Interviewer: The target is a transmembrane anchor protein from Sphingomonadaceae, possibly just one domain of it: MQPVAAPPKVPLASEADGRTDTTRLTLAPGEGAEVKFKASKGARVVFKWSVEGGHVNYDTHADAPGISYHGYGKGQASTGEQGDLVAAFDGSHGWFWRNRSGAPVTIMLRTEGAYSEIKRVV

The starting minibinder is: VDFDRLVRIIRRELLRAHRRGVKTFQRGREFVGRAAEALAERLGLSEANREELRQRAHRMLILMPGFDD

Predicted complex (target, then binder):
């Protein structure tokens, strides 16, 4: 009798959730904001965000106990980005945006993957 | 735990660092993350309170003027 295949190392909650979220936020001129999710090392989060009304500077990053900053990428004057975020460690991962446009902007972020929380932390 | 007081301590140290050349959001984030961890360790904060302090320190940085992207 062959043993049942062991589940991947990825934590069960990450595998079970497979969730999709849409996060919408509006930034006044000069305003910054951050949206973060919790995920275990190796979790893949597919994302896409777009900007109406202008552009934003962004910093995709993470932190955890003992890890003050881990960069996944950053850029300036973008109207949208998409890709896969593969969590480098158990921790808090996500996006910082800052509106250096002269007018209010709206960001729509869609995420899909094995994460447990997503929220605007600023 | 008085998180407002702890964040004020970190903010003061961040303002000093800013004068000495910590000018970008990334550098500021690295600084406040280390400062929050050091303060949490010195005070023996629980894991939950360490997380709360870290989140509040990051929020403080984001709301602060004077950092380049």
């Amino acid at each position: 009798m062959q043993p049942v295949a062991a589940p991947p190392k990825v934590p069960l909650a990450s595998e079970a959730d497979g969730r999709t979220d849409t996060t919408r936020l509006t930034l006044a001129p000069g305003e910054g904001a951050e949206v973060k999710f919790k995920a275990s090392k190796g979790a893949r989060v597919v994302f896409k965000w777009s900007v109406e009304g202008g552009h934003v500077n962004y910093d995709t990053h993470a932190d955890a106990p003992g890890i003050s900053y881990h960069g996944y990428g950053k850029g300036q004057a973008s109207t949208g980005e998409q890709g896969d975020l593969v969590a480098a460690f158990d921790g808090s991962h996500g996006w910082f945006w800052r509106n250096r446009s002269g007018a209010p902007v709206t960001i729509m972020l869609r995420t899909e993957g094995a994460y447990s929380e997503i929220k605007r932390v600023v | 735990v008085d998180f407002d007081r702890l964040v004020r301590i970190i903010r003061r140290e961040l303002l000093r660092a800013h004068r000495r050349g910590v000018k970008t959001f990334q550098r500021g984030r690295e600084f406040v993350g280390r400062a929050a961890e050091a303060l949490a360790e010195r005070l023996g904060l629980s894991e939950a309170n360490r997380e709360e302090l870290r989140q509040r320190a990051h929020r403080m940085l984001i709301l602060m003027p004077g950092f380049d992207d």

How does it sit?

Designer: Its second and third helices and its tail lie against the target's strands and loops. From helix 2, F25 rests on target H61 and F96, while R29 forms salt bridges with target E34 and D63. From helix 3, I62 nestles against target G32, E34, F96 and V122. The tail's D69 pairs with target R98 and R100. All structures and outcomes here are computed, with no experiment behind them.

Interviewer: What happens with the binder mutations F25→D + R59→S?

Designer: The modelled interaction gets much weaker. Aspartate loses the ring's packing on target H61 and F96, and serine gives up arginine's hydrogen bond to the backbone of target V121. Either loss could be responsible.

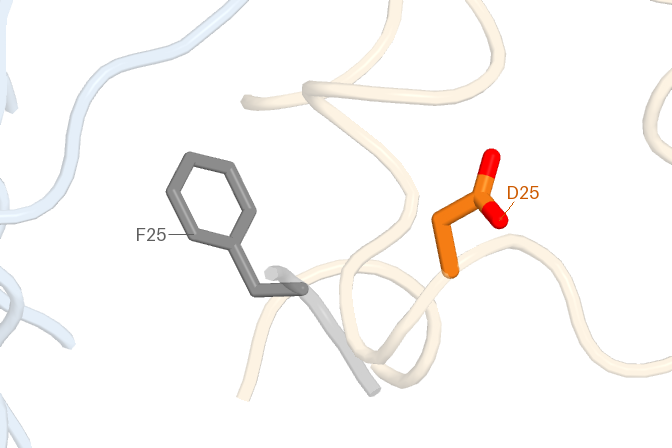
F25→D, with the old binder laid onto the new pose and no target residue near enough to draw; close-ups show old side chains gray, new ones orange and target residues blue. The close-ups each come from a single predicted structure, whose polar contacts are dashed; a bond that most other predictions lack is treated as absent in the text.

Interviewer: And I62→L, in helix 3?

Designer: It ranks far worse. Leucine still reaches target F96 and V122 but leaves G32 and E34. The two side chains are equally large, so isoleucine's branching near the backbone probably provides the fit.

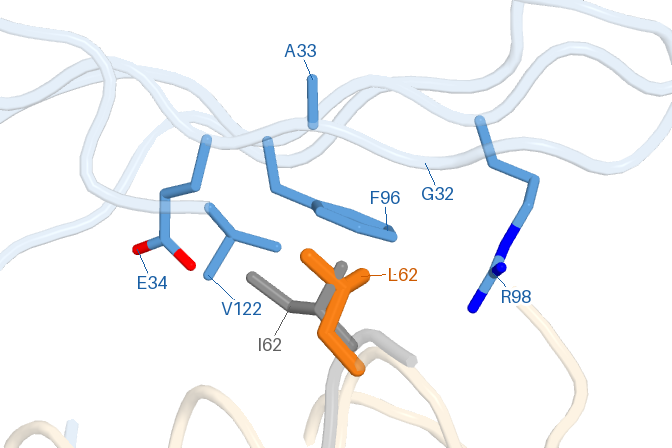
I62→L with target G32, E34, F96 and V122.

Interviewer: What about R54→H, on the same helix?

Designer: That scores below the parent. Arginine forms a salt bridge with target D63 and leans on target P65. Histidine, shorter and mostly neutral, holds neither, and binder H58 also slips off that aspartate.

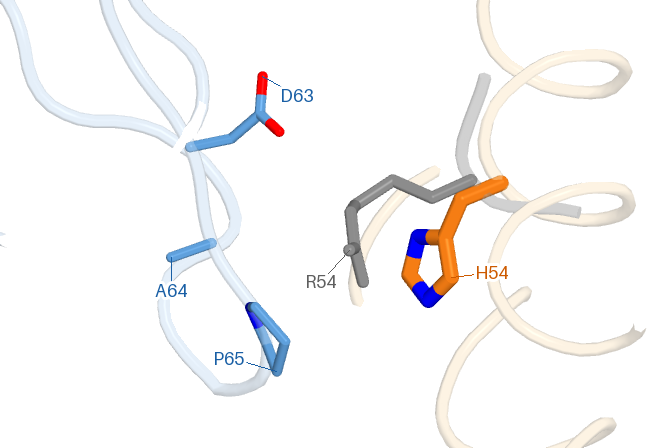
R54→H with target D63, A64 and P65.

Interviewer: How does E30→D + Q55→M fare?

Designer: It underperforms badly in silico. In the parent, E30 lies against target Y69, and Q55 has no steady partner. The mutant cannot be placed reliably, so there are no new contacts to explain why.

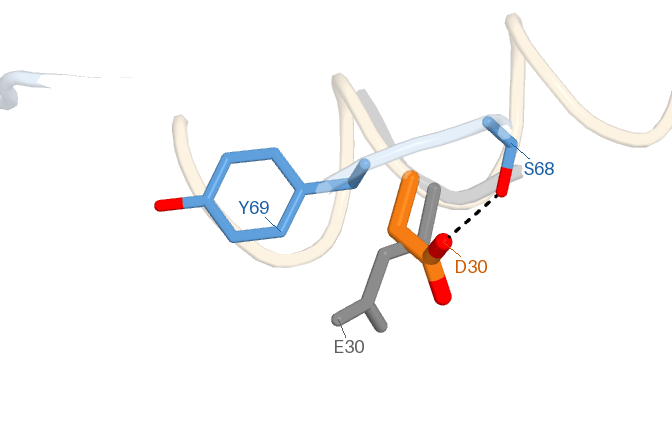
E30→D with target S68 and Y69.

Interviewer: And E51→H + Q55→I?

Designer: The pair is predicted to be very harmful. It removes the glutamate that pairs with target K38, but the binding position becomes too uncertain to say which mutation matters.

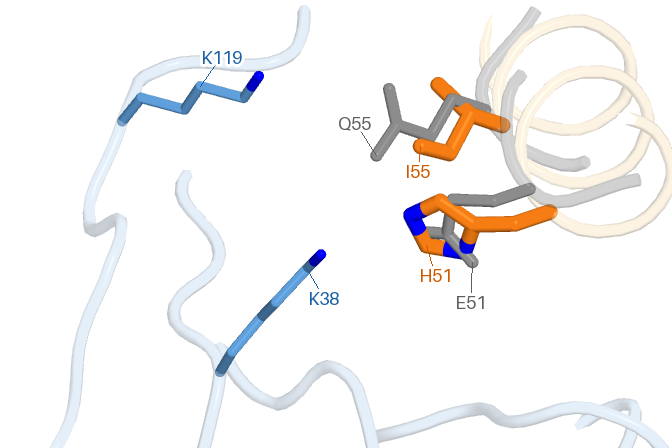
E51→H + Q55→I with target K38 and K119.

Interviewer: What does R59→W + I62→H do?

Designer: It scores far below the parent. Tryptophan stays on target V122 but loses the hydrogen bond to V121. Histidine keeps target F96 while losing G32, E34 and V122, and binder F25 leaves its usual partners. A polar ring plausibly suits isoleucine's niche poorly, though tryptophan may share the blame.

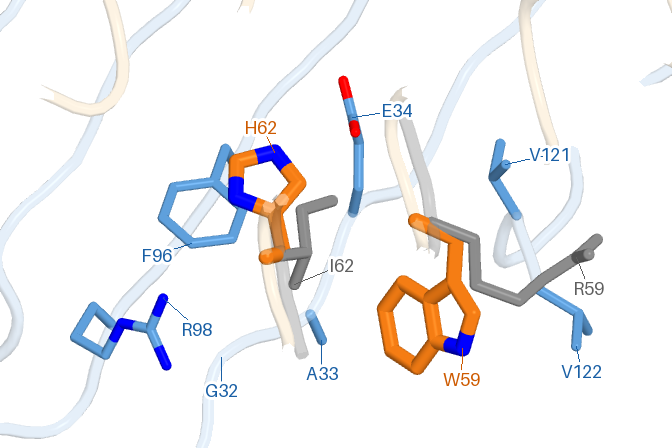
R59→W + I62→H with target G32, E34, F96, V121 and V122.

Interviewer: Over on helix 2, R29→S?

Designer: The modelled interaction weakens. Serine keeps only target Y69, losing the salt bridges to E34 and D63 and the hydrogen bond to H61. It seems too short to span this polar patch.

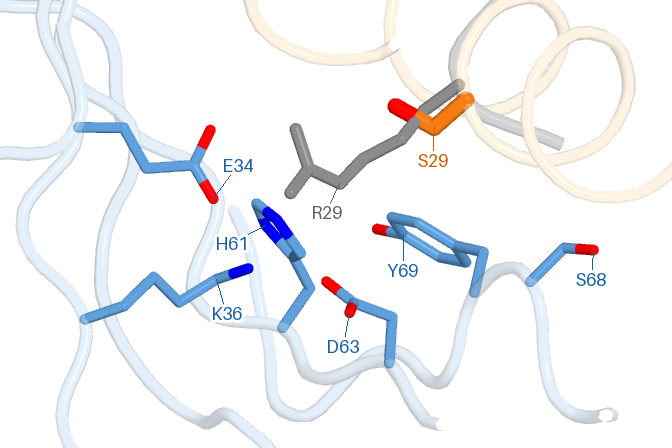
R29→S with target E34, H61, D63 and Y69.

Interviewer: How about R34→E + Q55→Y?

Designer: The design ranks much worse. Binder R34 has a backbone hydrogen bond with target S68 in the parent, but the mutant finds no dependable placement. The charge reversal and the added bulk cannot be told apart.

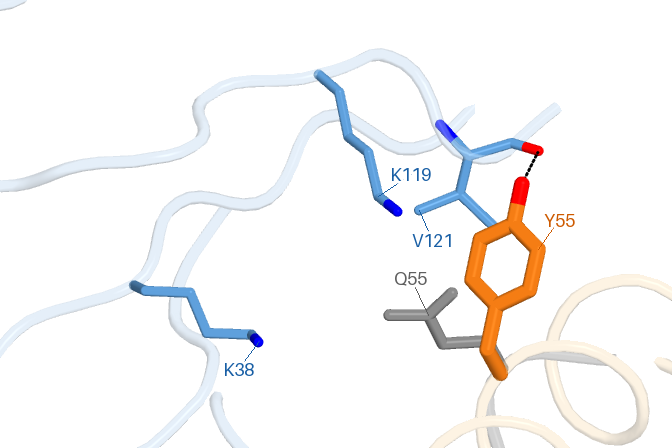
Q55→Y with target K38, K119 and V121.

Interviewer: And E41→R + L63→I?

Designer: This outperforms the parent in silico and takes its place. The contacts don't explain it well. Binder position 41 has no steady partner either way, and isoleucine only grazes target V122, where leucine packed. Binder R59 gains packing on target V121, while E51 loses its salt bridge.

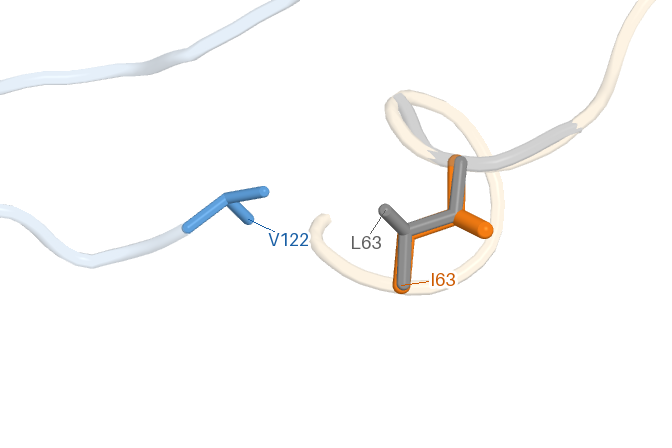
L63→I with target V122.

Interviewer: What comes of Q26→R?

Designer: The modelled interaction gets stronger, so the mutation is kept. Arginine lies on target Y69 as glutamine did, and a positive charge can sit favorably against an aromatic ring. The benefit might also be indirect, since the binder's D69 gains contacts with target K74 and F96.

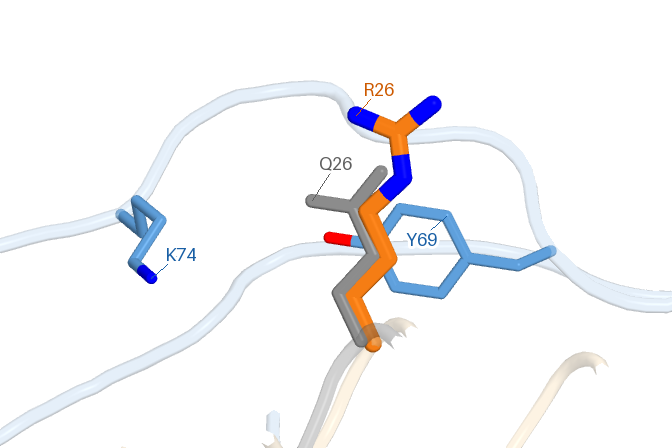
Q26→R with target Y69 and K74.

Interviewer: Then R29→Y + P65→L?

Designer: It scores above the parent, and both mutations carry forward. Tyrosine trades arginine's salt bridges for hydrogen bonds with target E34, K36, H61 and D63, and packs across the patch. It also removes a positive charge beside target K36. The tail's new leucine merely brushes target G30, R98 and R100. Tyrosine looks the likelier contributor, but this round doesn't isolate it.

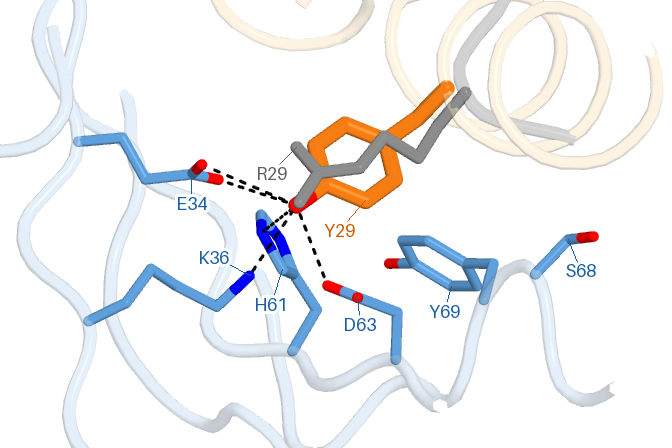
R29→Y with target E34, K36, H61, D63 and Y69.

Interviewer: What about Q55→R?

Designer: It ranks about level, so the parent stays. Arginine gains packing on target V121 but sits near the like charges of K38 and K119, and binder R59 loses its hydrogen bond. These effects may cancel.

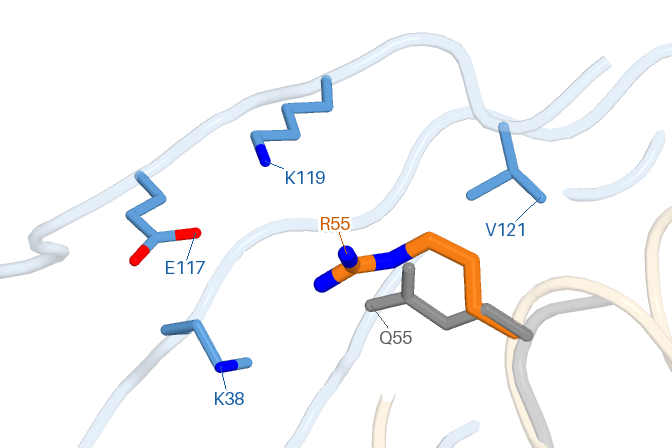
Q55→R with target K38, K119 and V121.

Interviewer: And G33→S + R54→L?

Designer: Together they are predicted to be harmless, though they aren't adopted. Serine, in helix 2, adds a hydrogen bond to the backbone of target S68, while leucine gives up the salt bridge to target D63. One may offset the other, or that bridge may be dispensable in this parent.

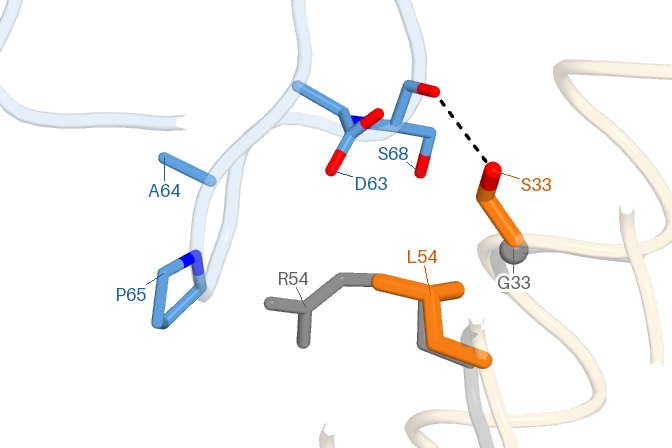
G33→S + R54→L with target D63 and S68.

Interviewer: How does F25→L do?

Designer: It underperforms in silico. Leucine holds target D59 and F96 but misses H61, and binder Y29 loses hydrogen bonds to target K36 and D63. The flat ring apparently offers a fit that hydrophobicity alone doesn't.

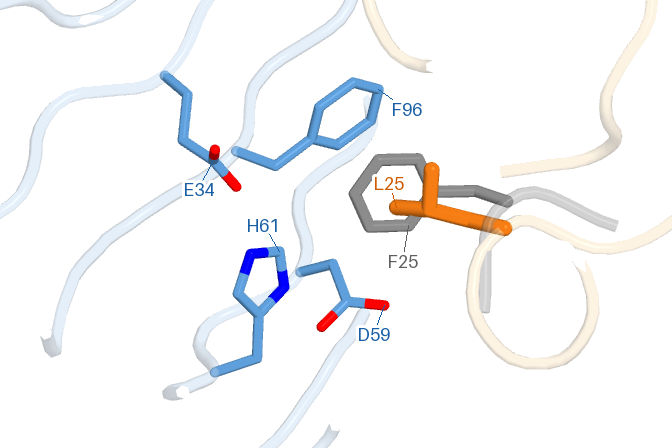
F25→L with target D59, H61 and F96.

Interviewer: And E37→K, in helix 2?

Designer: The modelled interaction is essentially unchanged, and the parent stands. Glutamate skims target P65 and G66, and lysine skims only G66. With no charged partner there, the sign probably matters little.

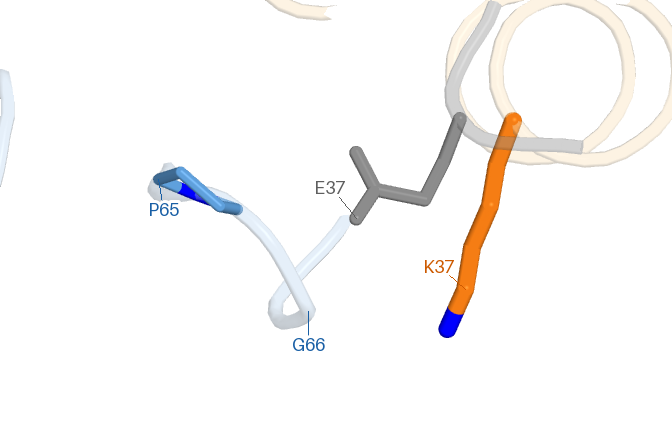
E37→K with target P65 and G66.

Interviewer: What does R26→K + L65→P give?

Designer: It scores alongside the parent and isn't kept. Lysine preserves the positive charge and the packing on target Y69, and the restored proline makes a backbone hydrogen bond with target R100. That suggests the leucine contributed little when it arrived with Y29.

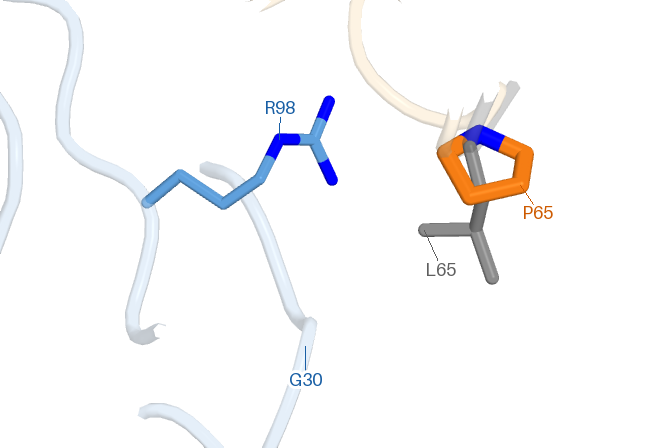
L65→P with target G30 and R98.

Interviewer: And R34→K + E51→A?

Designer: The ranking hardly moves, so the parent remains. Lysine packs against target S68 in place of the backbone hydrogen bond, and alanine drops the salt bridge to target K38. Exposed salt bridges often add little, which may be the case here.

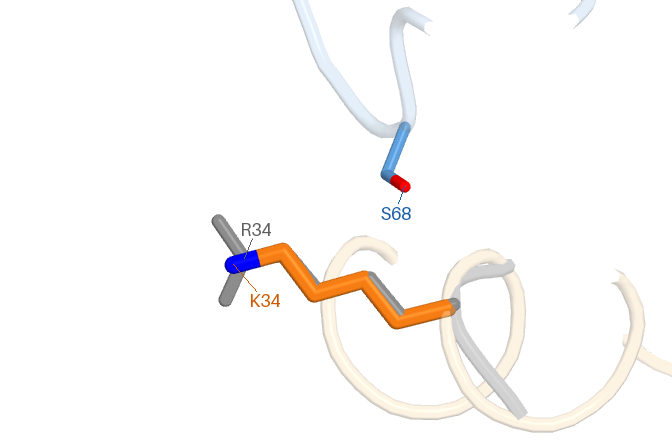
R34→K with target S68.

Interviewer: At the tail's tip, D69→T?

Designer: It is predicted to be neutral, and isn't carried forward. Threonine loses the salt bridges to target R98 and R100, instead touching Y58 and D59 and hydrogen bonding to the G75 backbone. Binder D68 picks up target R100, so the tail seems able to compensate.

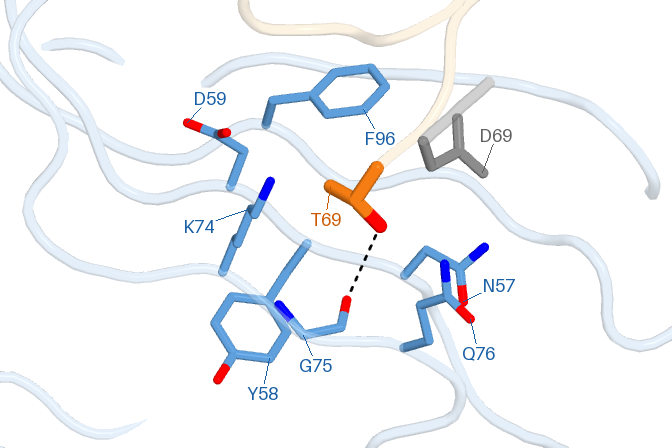
D69→T with target N57, Y58, D59 and G75.

Interviewer: What about Y29→H?

Designer: The modelled interaction gets far weaker. Histidine keeps target D63 and Y69 and finds the S68 backbone, but loses E34, K36 and H61. Like serine, it probably lacks the reach that arginine and tyrosine have.

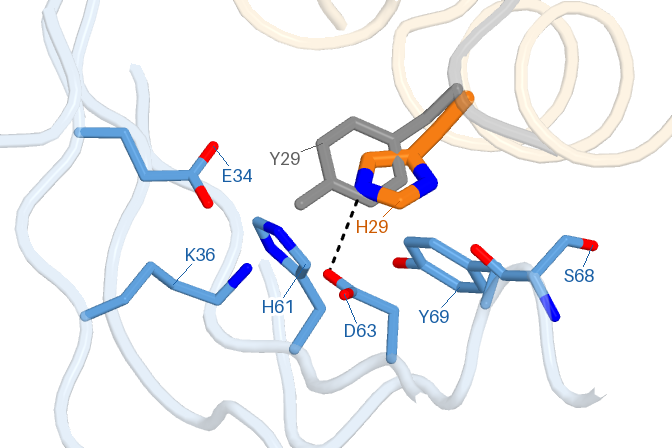
Y29→H with target E34, K36, H61, D63, S68 and Y69.

Interviewer: Which design comes out best overall?

Designer: The one carrying Q26→R + R29→Y + E41→R + L63→I + P65→L. It ranks far better than the start, and its predicted interface is confident.

Its sequence is: VDFDRLVRIIRRELLRAHRRGVKTFRRGYEFVGRAAEALARRLGLSEANREELRQRAHRMLIIMLGFDD

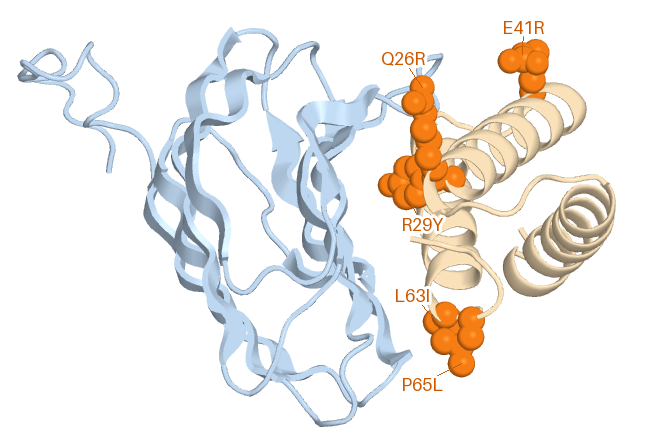
The final complex, with the target pale blue, the binder pale orange and side chains that differ from the start as orange spheres.

Interviewer: So what does this target want from a binder?

Designer: The predictions favor a close fit at binder positions 25, 29 and 62. Position 25 does best with phenylalanine against target H61 and F96. Position 29 needs reach and hydrogen bonding across target E34, K36, H61 and D63, with tyrosine in the best design. Position 62 favors isoleucine against target G32, E34, F96 and V122.

Around that core, they favor a positive side chain at binder position 26, beside target Y69. Arginine is a reasonable choice at 54, where histidine is predicted to hurt, and at 59, although that one is never changed alone. Positions 37, 51, 65 and 69 look more forgiving.

They argue against shorter side chains at 29 and against leucine at 25 or 62, however conservative it looks. Hydrophobic or aromatic residues at 55 also deserve caution: each design with one loses its reliable placement, though always with another mutation present.